The target is a protein of the nitroreductase/quinone reductase family from Actinomycetes, possibly a single domain of it. The binder is an antibody Fv.

Target sequence: MTLEVPGRRTRRTTAVPLALAEHEGERYLVAILGADTHWVRNVHANGNRGVLRRGRRETVQLEEVDPGDSAPILRHYLTCAPGARPHLPVDQRAALEDFERIAPQFPVFRLSTDIPVTEKNPRDDFESGEERT

Starting binder: VH: EVQLQQSGVELVRAGSSVKMSCKASGYTFTDYAMNWVKQRPGQGLEWIGYNIPEVDKTTYNEKFKGKTTLTVDKSSNTAYMQLRSLTSEDSAVYFCARQPLFGPEPQFDYWGQGTTLTVSS VL: DIQMTQIPSSLSASLGDRVSISCRASQDIYNSVNWYQQKPDGTIKLLIYFTNKLQSGVPSRFSGSGSGTDYSLTISNLEQEDIATYFCQQVQKLPFTFGGGTKLEIK

Predicted starting complex, target first:
Amino acid sequence: MTLEVPGRRTRRTTAVPLALAEHEGERYLVAILGADTHWVRNVHANGNRGVLRRGRRETVQLEEVDPGDSAPILRHYLTCAPGARPHLPVDQRAALEDFERIAPQFPVFRLSTDIPVTEKNPRDDFESGEERT
Amino acid sequence: EVQLQQSGVELVRAGSSVKMSCKASGYTFTDYAMNWVKQRPGQGLEWIGYNIPEVDKTTYNEKFKGKTTLTVDKSSNTAYMQLRSLTSEDSAVYFCARQPLFGPEPQFDYWGQGTTLTVSS
Amino acid sequence: DIQMTQIPSSLSASLGDRVSISCRASQDIYNSVNWYQQKPDGTIKLLIYFTNKLQSGVPSRFSGSGSGTDYSLTISNLEQEDIATYFCQQVQKLPFTFGGGTKLEIK
């Protein structure tokens, strides 16, 4: 799965393959390299928004989970995202409190579908029977 | 095409230092970790450590802390490994190998050709 | 550290044979095992990653299997170009560790 977001300096679209975790009906991304990772900084510069490519494109908002609440998500992430395993200093067998201790190092983002703020073209308010795209 | 081109054969005296290189091309350098692996004659493979250029992080196998220094130059897409205080135990072939940072599974999908180091007394 | 025990250390087989190489991890590695081929000239390439995923460009006669602590690489229909040393690697936990290798010869 790929997250697309404009580069903060170039304004060109960047694309990053990331593992998406689903946990208790919500979708998450984890910054396994920490907050200084380019995609995290680009997301912040883009109003905490990006485009998720999972066969289809979806505009998403990324809300950072409070580190005090992210430990169960981090533990779940290690079971479903093997690429993360070498980067975290704990493994799937660790107690939840061990994840609590490291949680501030690994920002967790909850994804929700965003309703894009599109520029309102004066002609876009067509009468009924015309589909907007 | 992806290429990892390593520097040439090194013959050095015990007690000295050596610095070898791994020049990457054909891919986005910061999307991958650069790993270093040691192979002594007739022996298996040992992971030395890696650099993560994306966040300027270096991680070492504890066995090699103090012996090695791993660096990267992002402007030239080149990784370096320096070995210090050389002994005959350091005589080996040293490989660089890249590892995807943002994929679902870790693997060393491309390897350099190896640099042979011979330490003479 | 996670120890990877690879057997056999060497093996001799005929062209067309089916051979298997075993790796045992000292603890569960949750399918985080890769297999590499080292040709006689010393060059190394990835064959299989995450237990059973075939790297692009690798012939389908190579396959991987296993779970928990026990993993294997199978080469079916052995060819001359398969003369090499084979290594498993765990990537569950740092430090990454390799099996001791299996030298394959064609008799």
């Amino acid at each position: 799965m790929t997250l697309e977001v404009p580069g903060r300096r170039t304004r060109r679209t960047t694309a990053v393959p990331l593992a998406l975790a689903e946990h208790e009906g919500e979708r998450y991304l984890v910054a396994i390299l920490g907050a200084d990772t380019h995609w995290v900084r680009n997301v912040h510069a883009n109003g905490n928004r990006g485009v998720l490519r999972r066969g289809r494109r979806e505009t998403v908002q990324l809300e950072e989970v409070d580190p005090g609440d992210s430990a169960p998500i981090l533990r779940h992430y290690l079971t479903c995202a093997p690429g993360a395993r070498p980067h975290l200093p704990v493994d799937q067998r660790a107690a939840l409190e061990d994840f609590e201790r490291i949680a501030p190092q690994f920002p967790v983002f909850r994804l929700s579908t965003d309703i894009p703020v599109t520029e309102k073209n004066p002609r876009d308010d067509f009468e009924s029977g015309e589909e907007r795209t | 095409e992806v290429q990892l081109q390593q520097s040439g054969v090194e013959l050095v005296r015990a007690g000295s230092s050596v610095k070898m290189s791994c020049k990457a091309s054909g891919y986005t350098f910061t999307d991958y970790a650069m790993n270093w692996v040691k192979q002594r004659p007739g022996q298996g493979l040992e992971w030395i450590g890696y650099n993560i250029p994306e966040v300027d992080k270096t991680t070492y196998n504890e066995k090699f802390k103090g012996k090695t220094t791993l660096t990267v130059d992002k402007s030239s897409n080149t990784a370096y490994m320096q070995l210090r205080s050389l002994t005959s135990e350091d005589s080996a072939v040293y490989f660089c190998a890249r590892q995807p940072l943002f994929g679902p599974e870790p693997q060393f999908d491309y390897w350099g050709q190896g640099t042979t180091l011979t330490v003479s007394s | 550290d996670i120890q990877m025990t690879q057997i056999p250390s060497s093996l001799s087989a005929s062209l067309g044979d089916r051979v298997s190489i075993s790796c045992r991890a000292s603890q569960d590695i949750y399918n985080s095992v890769n297999w590499y081929q080292q040709k006689p000239d010393g060059t190394i390439k990835l064959l299989i990653y995450f237990t059973n995923k075939l790297q692009s460009g690798v012939p389908s006669r190579f396959s991987g299997s296993g779970s928990g602590t026990d993993y294997s690489l199978t080469i079916s229909n052995l060819e001359q170009e398969d003369i090499a040393t084979y290594f498993c690697q765990q990537v569950q936990k740092l430090p990454f560790t390799f099996g001791g290798g299996t030298k394959l010869e064609i008799k």

The site on the target takes in a strand from Ala15 to Leu18, loop residues including Leu33 and Thr37, helical residues His38, Trp39 and much of Pro82 to His87, and a loop bearing Gln92 and Arg93. Numbering is sequential along each chain, and binder residues are marked VH or VL. Every structure and binding effect described here is calculated, not measured.

## VH 102 and VL 94

Problem: What comes of swapping VH Phe102 to Leu and VL Leu94 to Met?

Solution: Predicted binding is much weaker than for the starting design, which remains the running best. In CDR-H3, VH Phe102 spans target Val16, Pro17, Leu18, Leu33 and Thr37. Leucine reaches only Leu18, Ile32 and Leu33, and the pose shifts. VL Met94 still meets target Pro86, so the lost ring is the likelier cause.

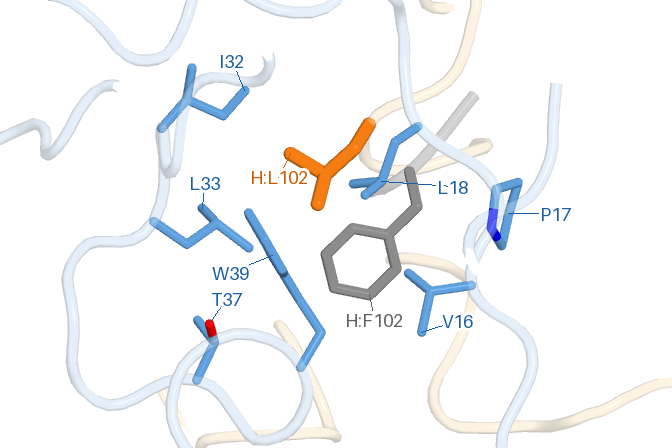
VH Phe102 to Leu near target Val16, Leu18 and Leu33, with the old side chain gray, the new one orange and target residues blue. Each close-up shows one of several predicted models, with close polar atoms joined by dashes; the text follows the consensus of the predictions, so the two can differ.

## VH 104 and 105

Problem: How do VH Pro104 to Glu and VH Glu105 to Tyr fare?

Solution: The calculation favors them, and both enter the running best. Where proline only grazes target Gly83, VH Glu104 forms a backbone hydrogen bond with it and rests against target Pro17. VH Tyr105 keeps the contact with target Pro82, whose nonpolar ring may suit an aromatic neighbor better than a charged one.

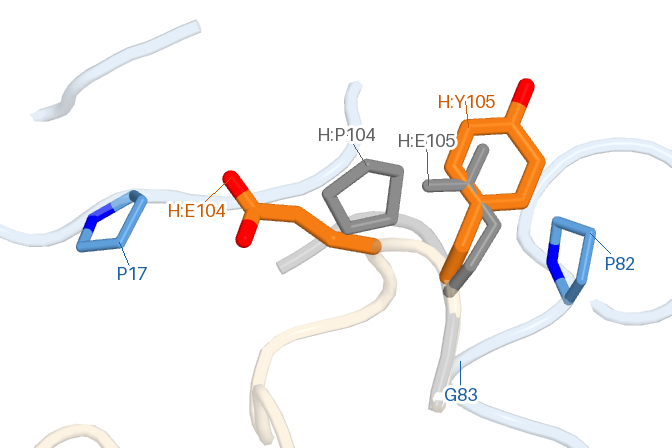
VH Pro104 to Glu and Glu105 to Tyr, with target Pro17, Pro82 and Gly83.

## VL 92 and 93

Problem: What if CDR-L3 takes VL Gln92 to Phe and VL Lys93 to Tyr?

Solution: The pair is predicted to be very harmful and is dropped. VL Gln92 hydrogen-bonds to target Arg85 and Gln92, whereas phenylalanine can only lean on Arg85. VL Tyr93 gains a bond to target Arg93, but VL Tyr30 and VH Glu104 lose their backbone bonds. This polar patch seems to need hydrogen-bonding partners.

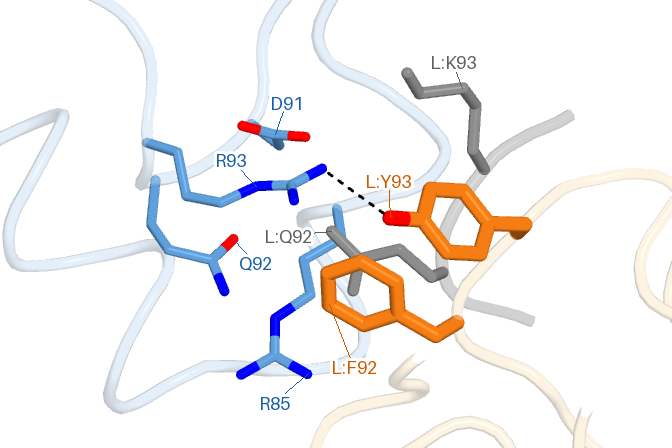
VL Gln92 to Phe and Lys93 to Tyr, with target Arg85, Gln92 and Arg93.

## VH 104, VH 106 and VL 30

Problem: What follows from VH Glu104 to Pro, VH Pro106 to Phe and VL Tyr30 to Leu?

Solution: Predicted binding is weaker, so none is kept. VH Phe106 adds contact with target His87, but VH Pro104 gives up target Pro17. In CDR-L1, VL Leu30 lacks tyrosine's hydroxyl and loses the hydrogen bond to target Arg93. Either loss may contribute.

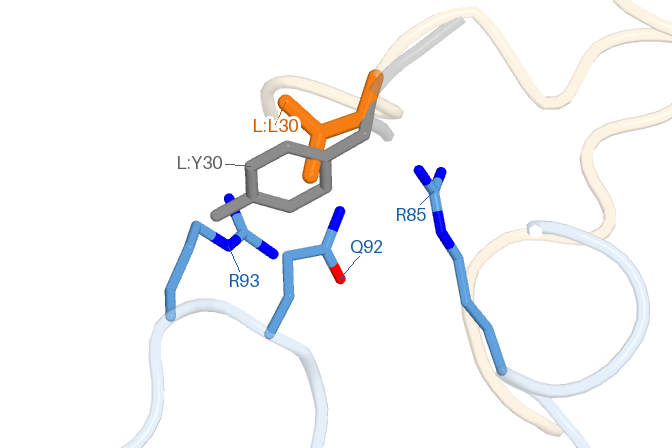
VL Tyr30 to Leu, with target Arg85, Gln92 and Arg93.

## VL 50 and 96

Problem: How does the calculation treat VL Phe50 to Pro and VL Phe96 to Pro?

Solution: It disfavors them, and the running best stands. The phenylalanines, in CDR-L2 and CDR-L3, lie against target Pro82 and Pro86 respectively. Neither proline holds a steady contact, probably for lack of reach, and backbone bonds to target Gly83 and Arg85 also disappear.

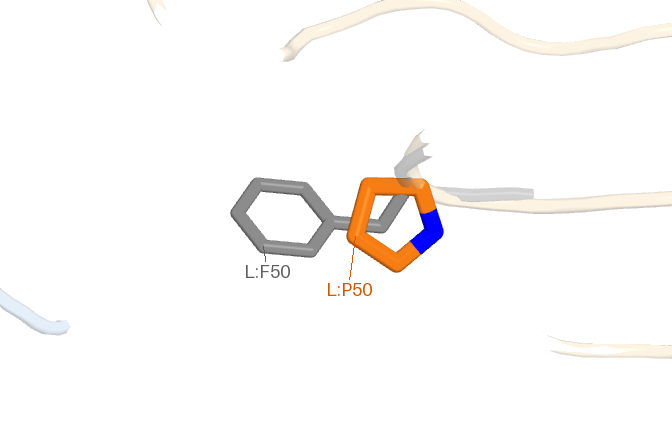
VL Phe50 to Pro, with the old binder laid onto the new pose and no target residue close enough to draw.

## VH 99 and 104

Problem: What do VH Gln99 to Thr and VH Glu104 to Pro do?

Solution: They make predicted binding much weaker and are discarded. VH Thr99 loses a faint touch on target His87, while VH Pro104 leaves target Pro17 but retains the bond to Gly83. These small changes do not explain so large a drop.

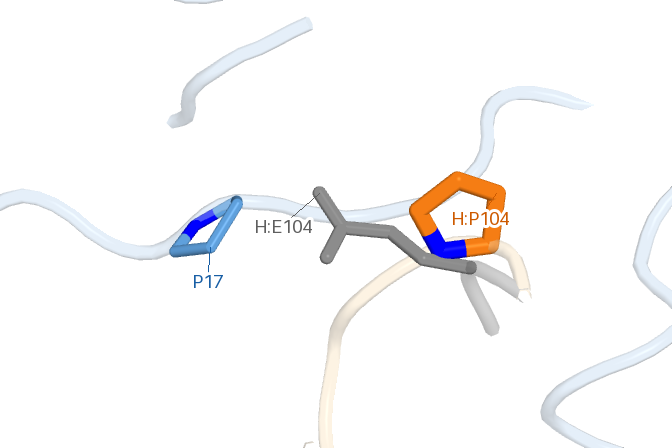
VH Glu104 to Pro, with target Pro17.

## VH 54 and 106

Problem: What is the effect of VH Glu54 to Asp and VH Pro106 to Ser?

Solution: Predicted binding is stronger, and this variant becomes the running best. In CDR-H2, VH Asp54 gives up target Leu33 but adds a hydrogen bond from its own backbone to target His38. The shorter side chain may let the loop sit closer, since VH Thr30 and Val55 also gain contacts there. VH Ser106 merely brushes target Gly83 and Pro86, which proline rests against.

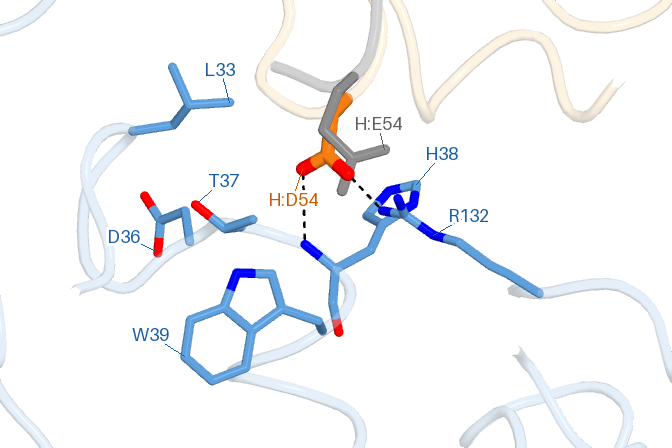
VH Glu54 to Asp, with target Leu33, Thr37 and His38.

## VH 54, 103 and 104

Problem: How do VH Asp54 to Glu, VH Gly103 to Thr and VH Glu104 to Pro fare together?

Solution: The calculation strongly disfavors them, and none is retained. VH Glu54 forfeits the added bond to target His38. VH Thr103 trades glycine's backbone bond with target Gly83 for contact with Pro17, and VH Pro104 loses a bond to target Met1. The cost may be shared across both loops.

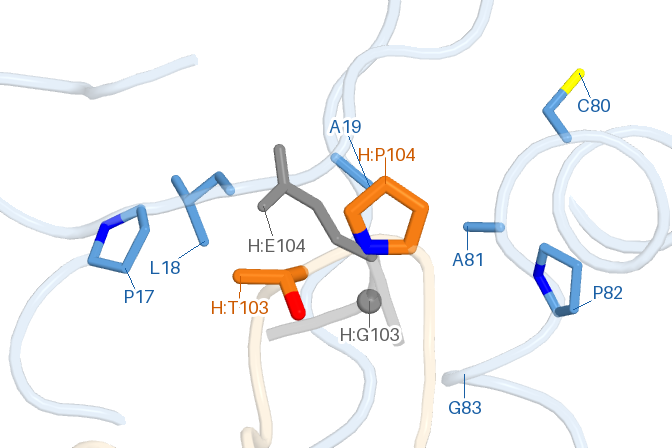
VH Glu104 to Pro and Gly103 to Thr, with target Pro17, Ala19 and Gly83.

## VH 52 and 105

Problem: What happens with VH Ile52 to Gln and VH Tyr105 to Thr?

Solution: The swaps are predicted to be harmless but bring no gain, so the running best stays. VH Gln52 exchanges nonpolar contact with target Leu33 for a hydrogen bond to His87, and VH Thr105 leaves target Pro82. Gains and losses may cancel.

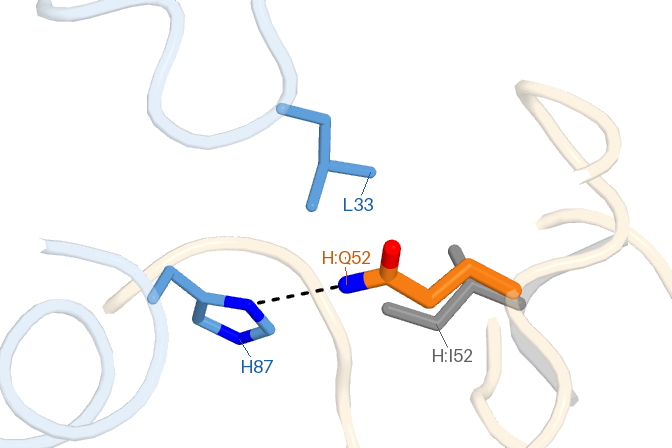
VH Ile52 to Gln, with target Leu33 and His87.

## VH 101, VH 103 and VL 30

Problem: What results from VH Leu101 to Arg, VH Gly103 to Leu and VL Tyr30 to Arg?

Solution: Predicted binding is far weaker, and the variant is set aside. It has no reliable modelled pose, so explanations are tentative. One arginine replaces a nonpolar partner of target Leu33, the other could repel target Arg85 and Arg93, and VH Leu103 adds bulk beside target Gly83.

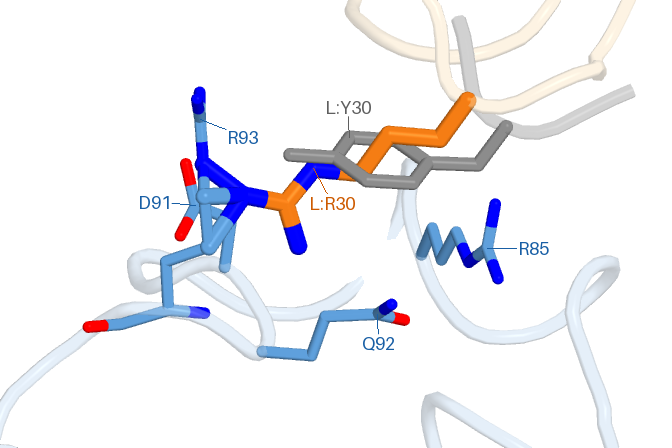
VL Tyr30 to Arg, with target Arg85, Gln92 and Arg93.

## VH 30 and VL 30

Problem: Where do VH Thr30 to Gln and VL Tyr30 to Trp lead?

Solution: Predicted binding is about the same, and neither is adopted. In CDR-H1, VH Gln30 loosens the contact with target His38. VL Trp30 still lies against target Gln92 and Arg93 without hydrogen-bonding to Arg93, which suggests that bond is dispensable.

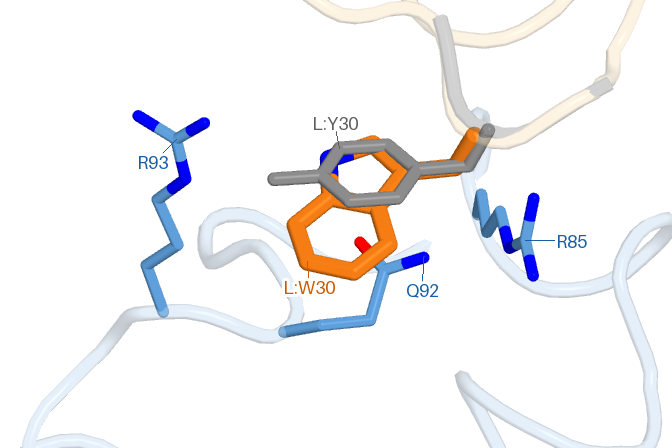
VL Tyr30 to Trp, with target Arg85, Gln92 and Arg93.

## VH 105, VH 106 and VL 32

Problem: What about VH Tyr105 to Glu, VH Ser106 to Arg and VL Ser32 to Tyr?

Solution: The set is predicted to be very harmful and is left behind. No trustworthy pose emerges. The ring against target Pro82 is gone, and large side chains replace two serines, including VL Ser32, which hydrogen-bonds to target Arg85. Crowding is a plausible cause.

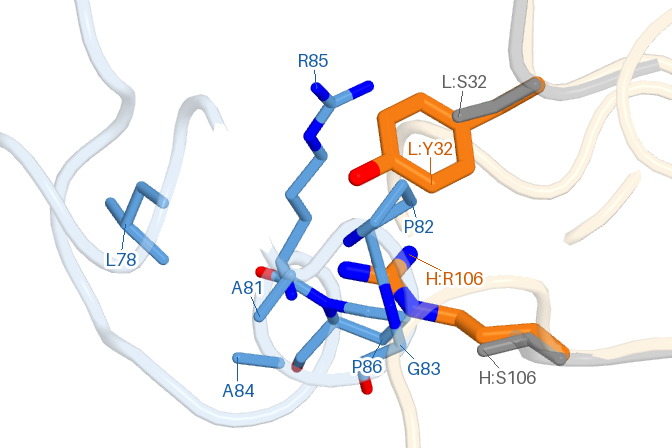
VH Ser106 to Arg and VL Ser32 to Tyr, laid onto the earlier pose, with target Pro82, Arg85 and Pro86.

## VH 31 and 103

Problem: What changes with VH Asp31 to Ser and VH Gly103 to Pro?

Solution: Predicted binding is weaker, leaving the running best in place. VH Ser31 loses aspartate's light touch on the target strand. VH Pro103 loses the backbone bond to target Gly83, and its rigidity may disturb the loop, as VH Glu104 also lets go of target Met1.

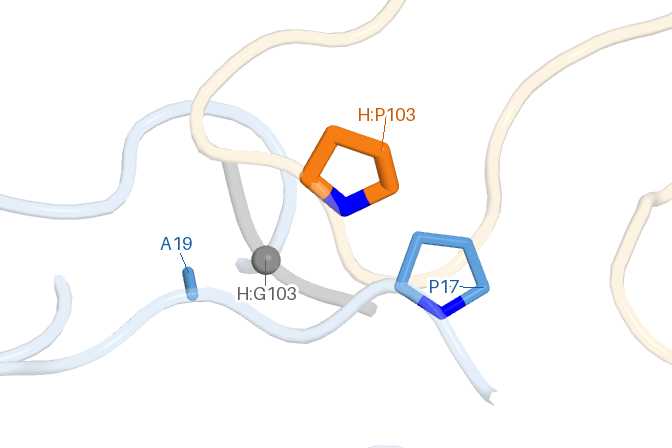
VH Gly103 to Pro, with the old binder laid onto the new pose, near target Pro17 and Ala19.

## VH 105, VH 106 and VL 92

Problem: How are VH Tyr105 to Val, VH Ser106 to Ala and VL Gln92 to Glu judged?

Solution: They are disfavored by the calculation and not kept. VL Glu92 forms a salt bridge with target Arg85 but loses the bond to target Gln92. VH Val105 leaves target Pro82, and VH Ala106, like serine, makes little contact. The salt bridge apparently does not repay the losses.

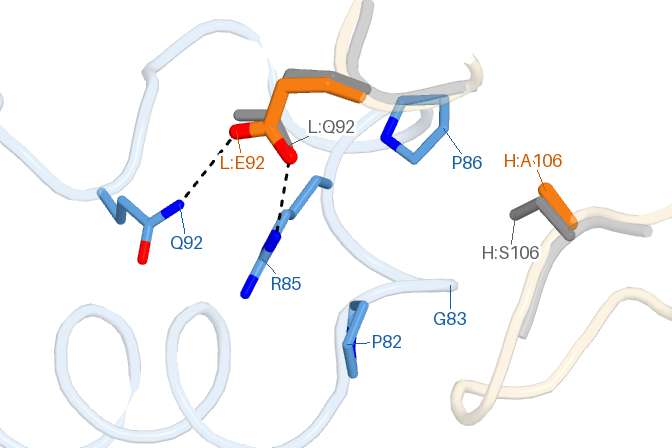
VL Gln92 to Glu and VH Ser106 to Ala, with target Arg85, Pro86 and Gln92.

## VH 54, 102 and 104

Problem: What comes of VH Asp54 to Glu, VH Phe102 to Tyr and VH Glu104 to Pro?

Solution: Predicted binding is much weaker, and all are dropped. VH Tyr102 loses contact with target Thr37 and a backbone bond with Ala19, perhaps because its hydroxyl fits this largely nonpolar patch poorly. The other swaps again cost bonds to target His38 and Met1, so tyrosine cannot be singled out.

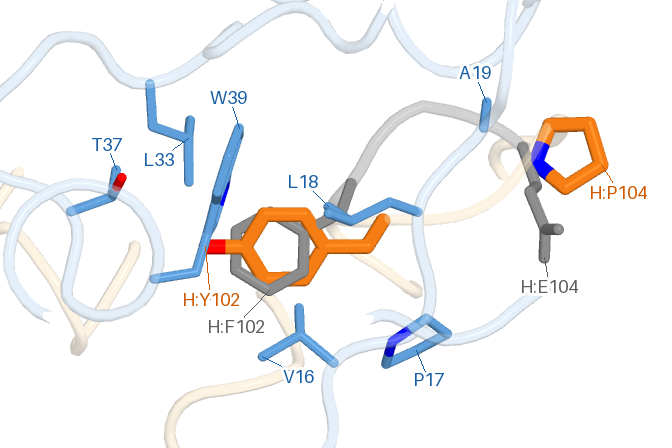
VH Phe102 to Tyr and Glu104 to Pro, with target Leu18, Ala19, Leu33 and Thr37.

## VH 50, VH 101 and VL 30

Problem: How do VH Tyr50 to Phe, VH Leu101 to Lys and VL Tyr30 to Phe fare?

Solution: They are predicted to be harmful, and the running best holds. VH Phe50 sits more firmly on target His87, but VH Lys101 abandons target Leu33, an unlikely partner for a charge. VL Phe30 loses the bond to target Arg93, though tryptophan does so with little apparent cost.

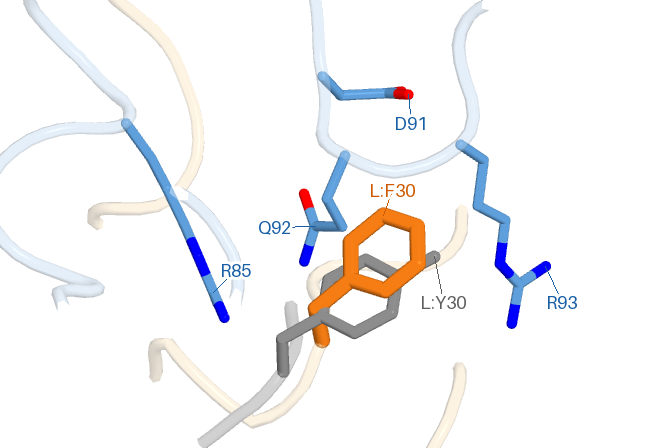
VL Tyr30 to Phe, with target Arg85, Gln92 and Arg93.

## VH 31, VH 103 and VL 33

Problem: What follows from VH Asp31 to Asn, VH Gly103 to Glu and VL Val33 to Leu?

Solution: Predicted binding is stronger, and all three join the running best. VH Asn31, whose amide can donate a hydrogen bond, now bonds to the backbone of target Ala15. VH Glu103 trades the bond to target Gly83 for contact with Pro17, and VH Tyr50 gains a bond to target His87. VL position 33 has no steady contact before or after. Because threonine at VH 103 makes the same trade in a disfavored variant, that trade alone does not explain the gain.

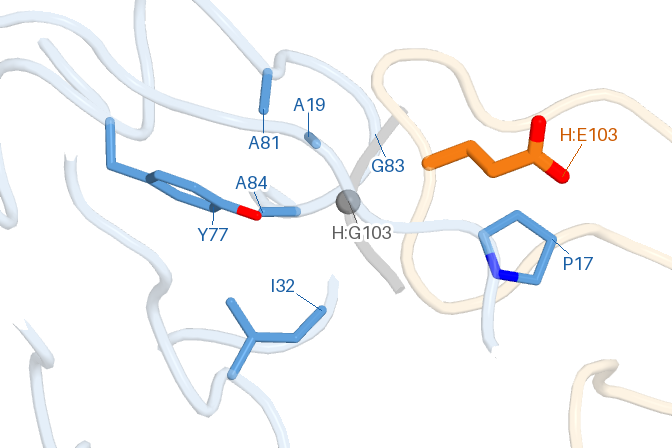
VH Gly103 to Glu, with target Pro17, Ala19 and Gly83.

## What the target wants

The best design overall carries VH Asn31, Asp54, Glu103, Glu104, Tyr105 and Ser106, plus VL Leu33. Its predicted binding is much stronger than the starting design's, with a confidently modelled interface.

Final binder: VH: EVQLQQSGVELVRAGSSVKMSCKASGYTFTNYAMNWVKQRPGQGLEWIGYNIPDVDKTTYNEKFKGKTTLTVDKSSNTAYMQLRSLTSEDSAVYFCARQPLFEEYSQFDYWGQGTTLTVSS VL: DIQMTQIPSSLSASLGDRVSISCRASQDIYNSLNWYQQKPDGTIKLLIYFTNKLQSGVPSRFSGSGSGTDYSLTISNLEQEDIATYFCQQVQKLPFTFGGGTKLEIK

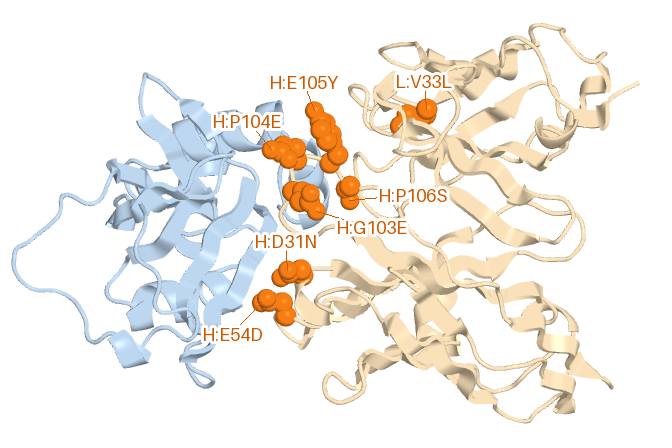
The whole final complex, with the target pale blue, the binder pale orange and side chains that differ from the start as orange spheres.

Since the swaps come in groups, single-position preferences are inferences. The predictions favor a nonpolar center, with VH Phe102 among target Val16, Leu18, Leu33 and Trp39, and VH Leu101 beside Leu33. They favor aromatic rings against the target's prolines: VL Phe50 and VH Tyr105 at Pro82, and VL Phe96 at Pro86.

Around this center they favor hydrogen bonds: a short acid at VH 54 for target His38, an amide at VH 31 for Ala15, and VL Ser32 and Gln92 for Arg85. Glutamates are favored at VH 103 and 104, and a large aromatic at VL 30.

The predictions argue against replacing VH Phe102, placing positive charge at VH 101, putting proline at VH 103 or 104, and crowding target Arg85 with bulky groups at VL 32 or 92.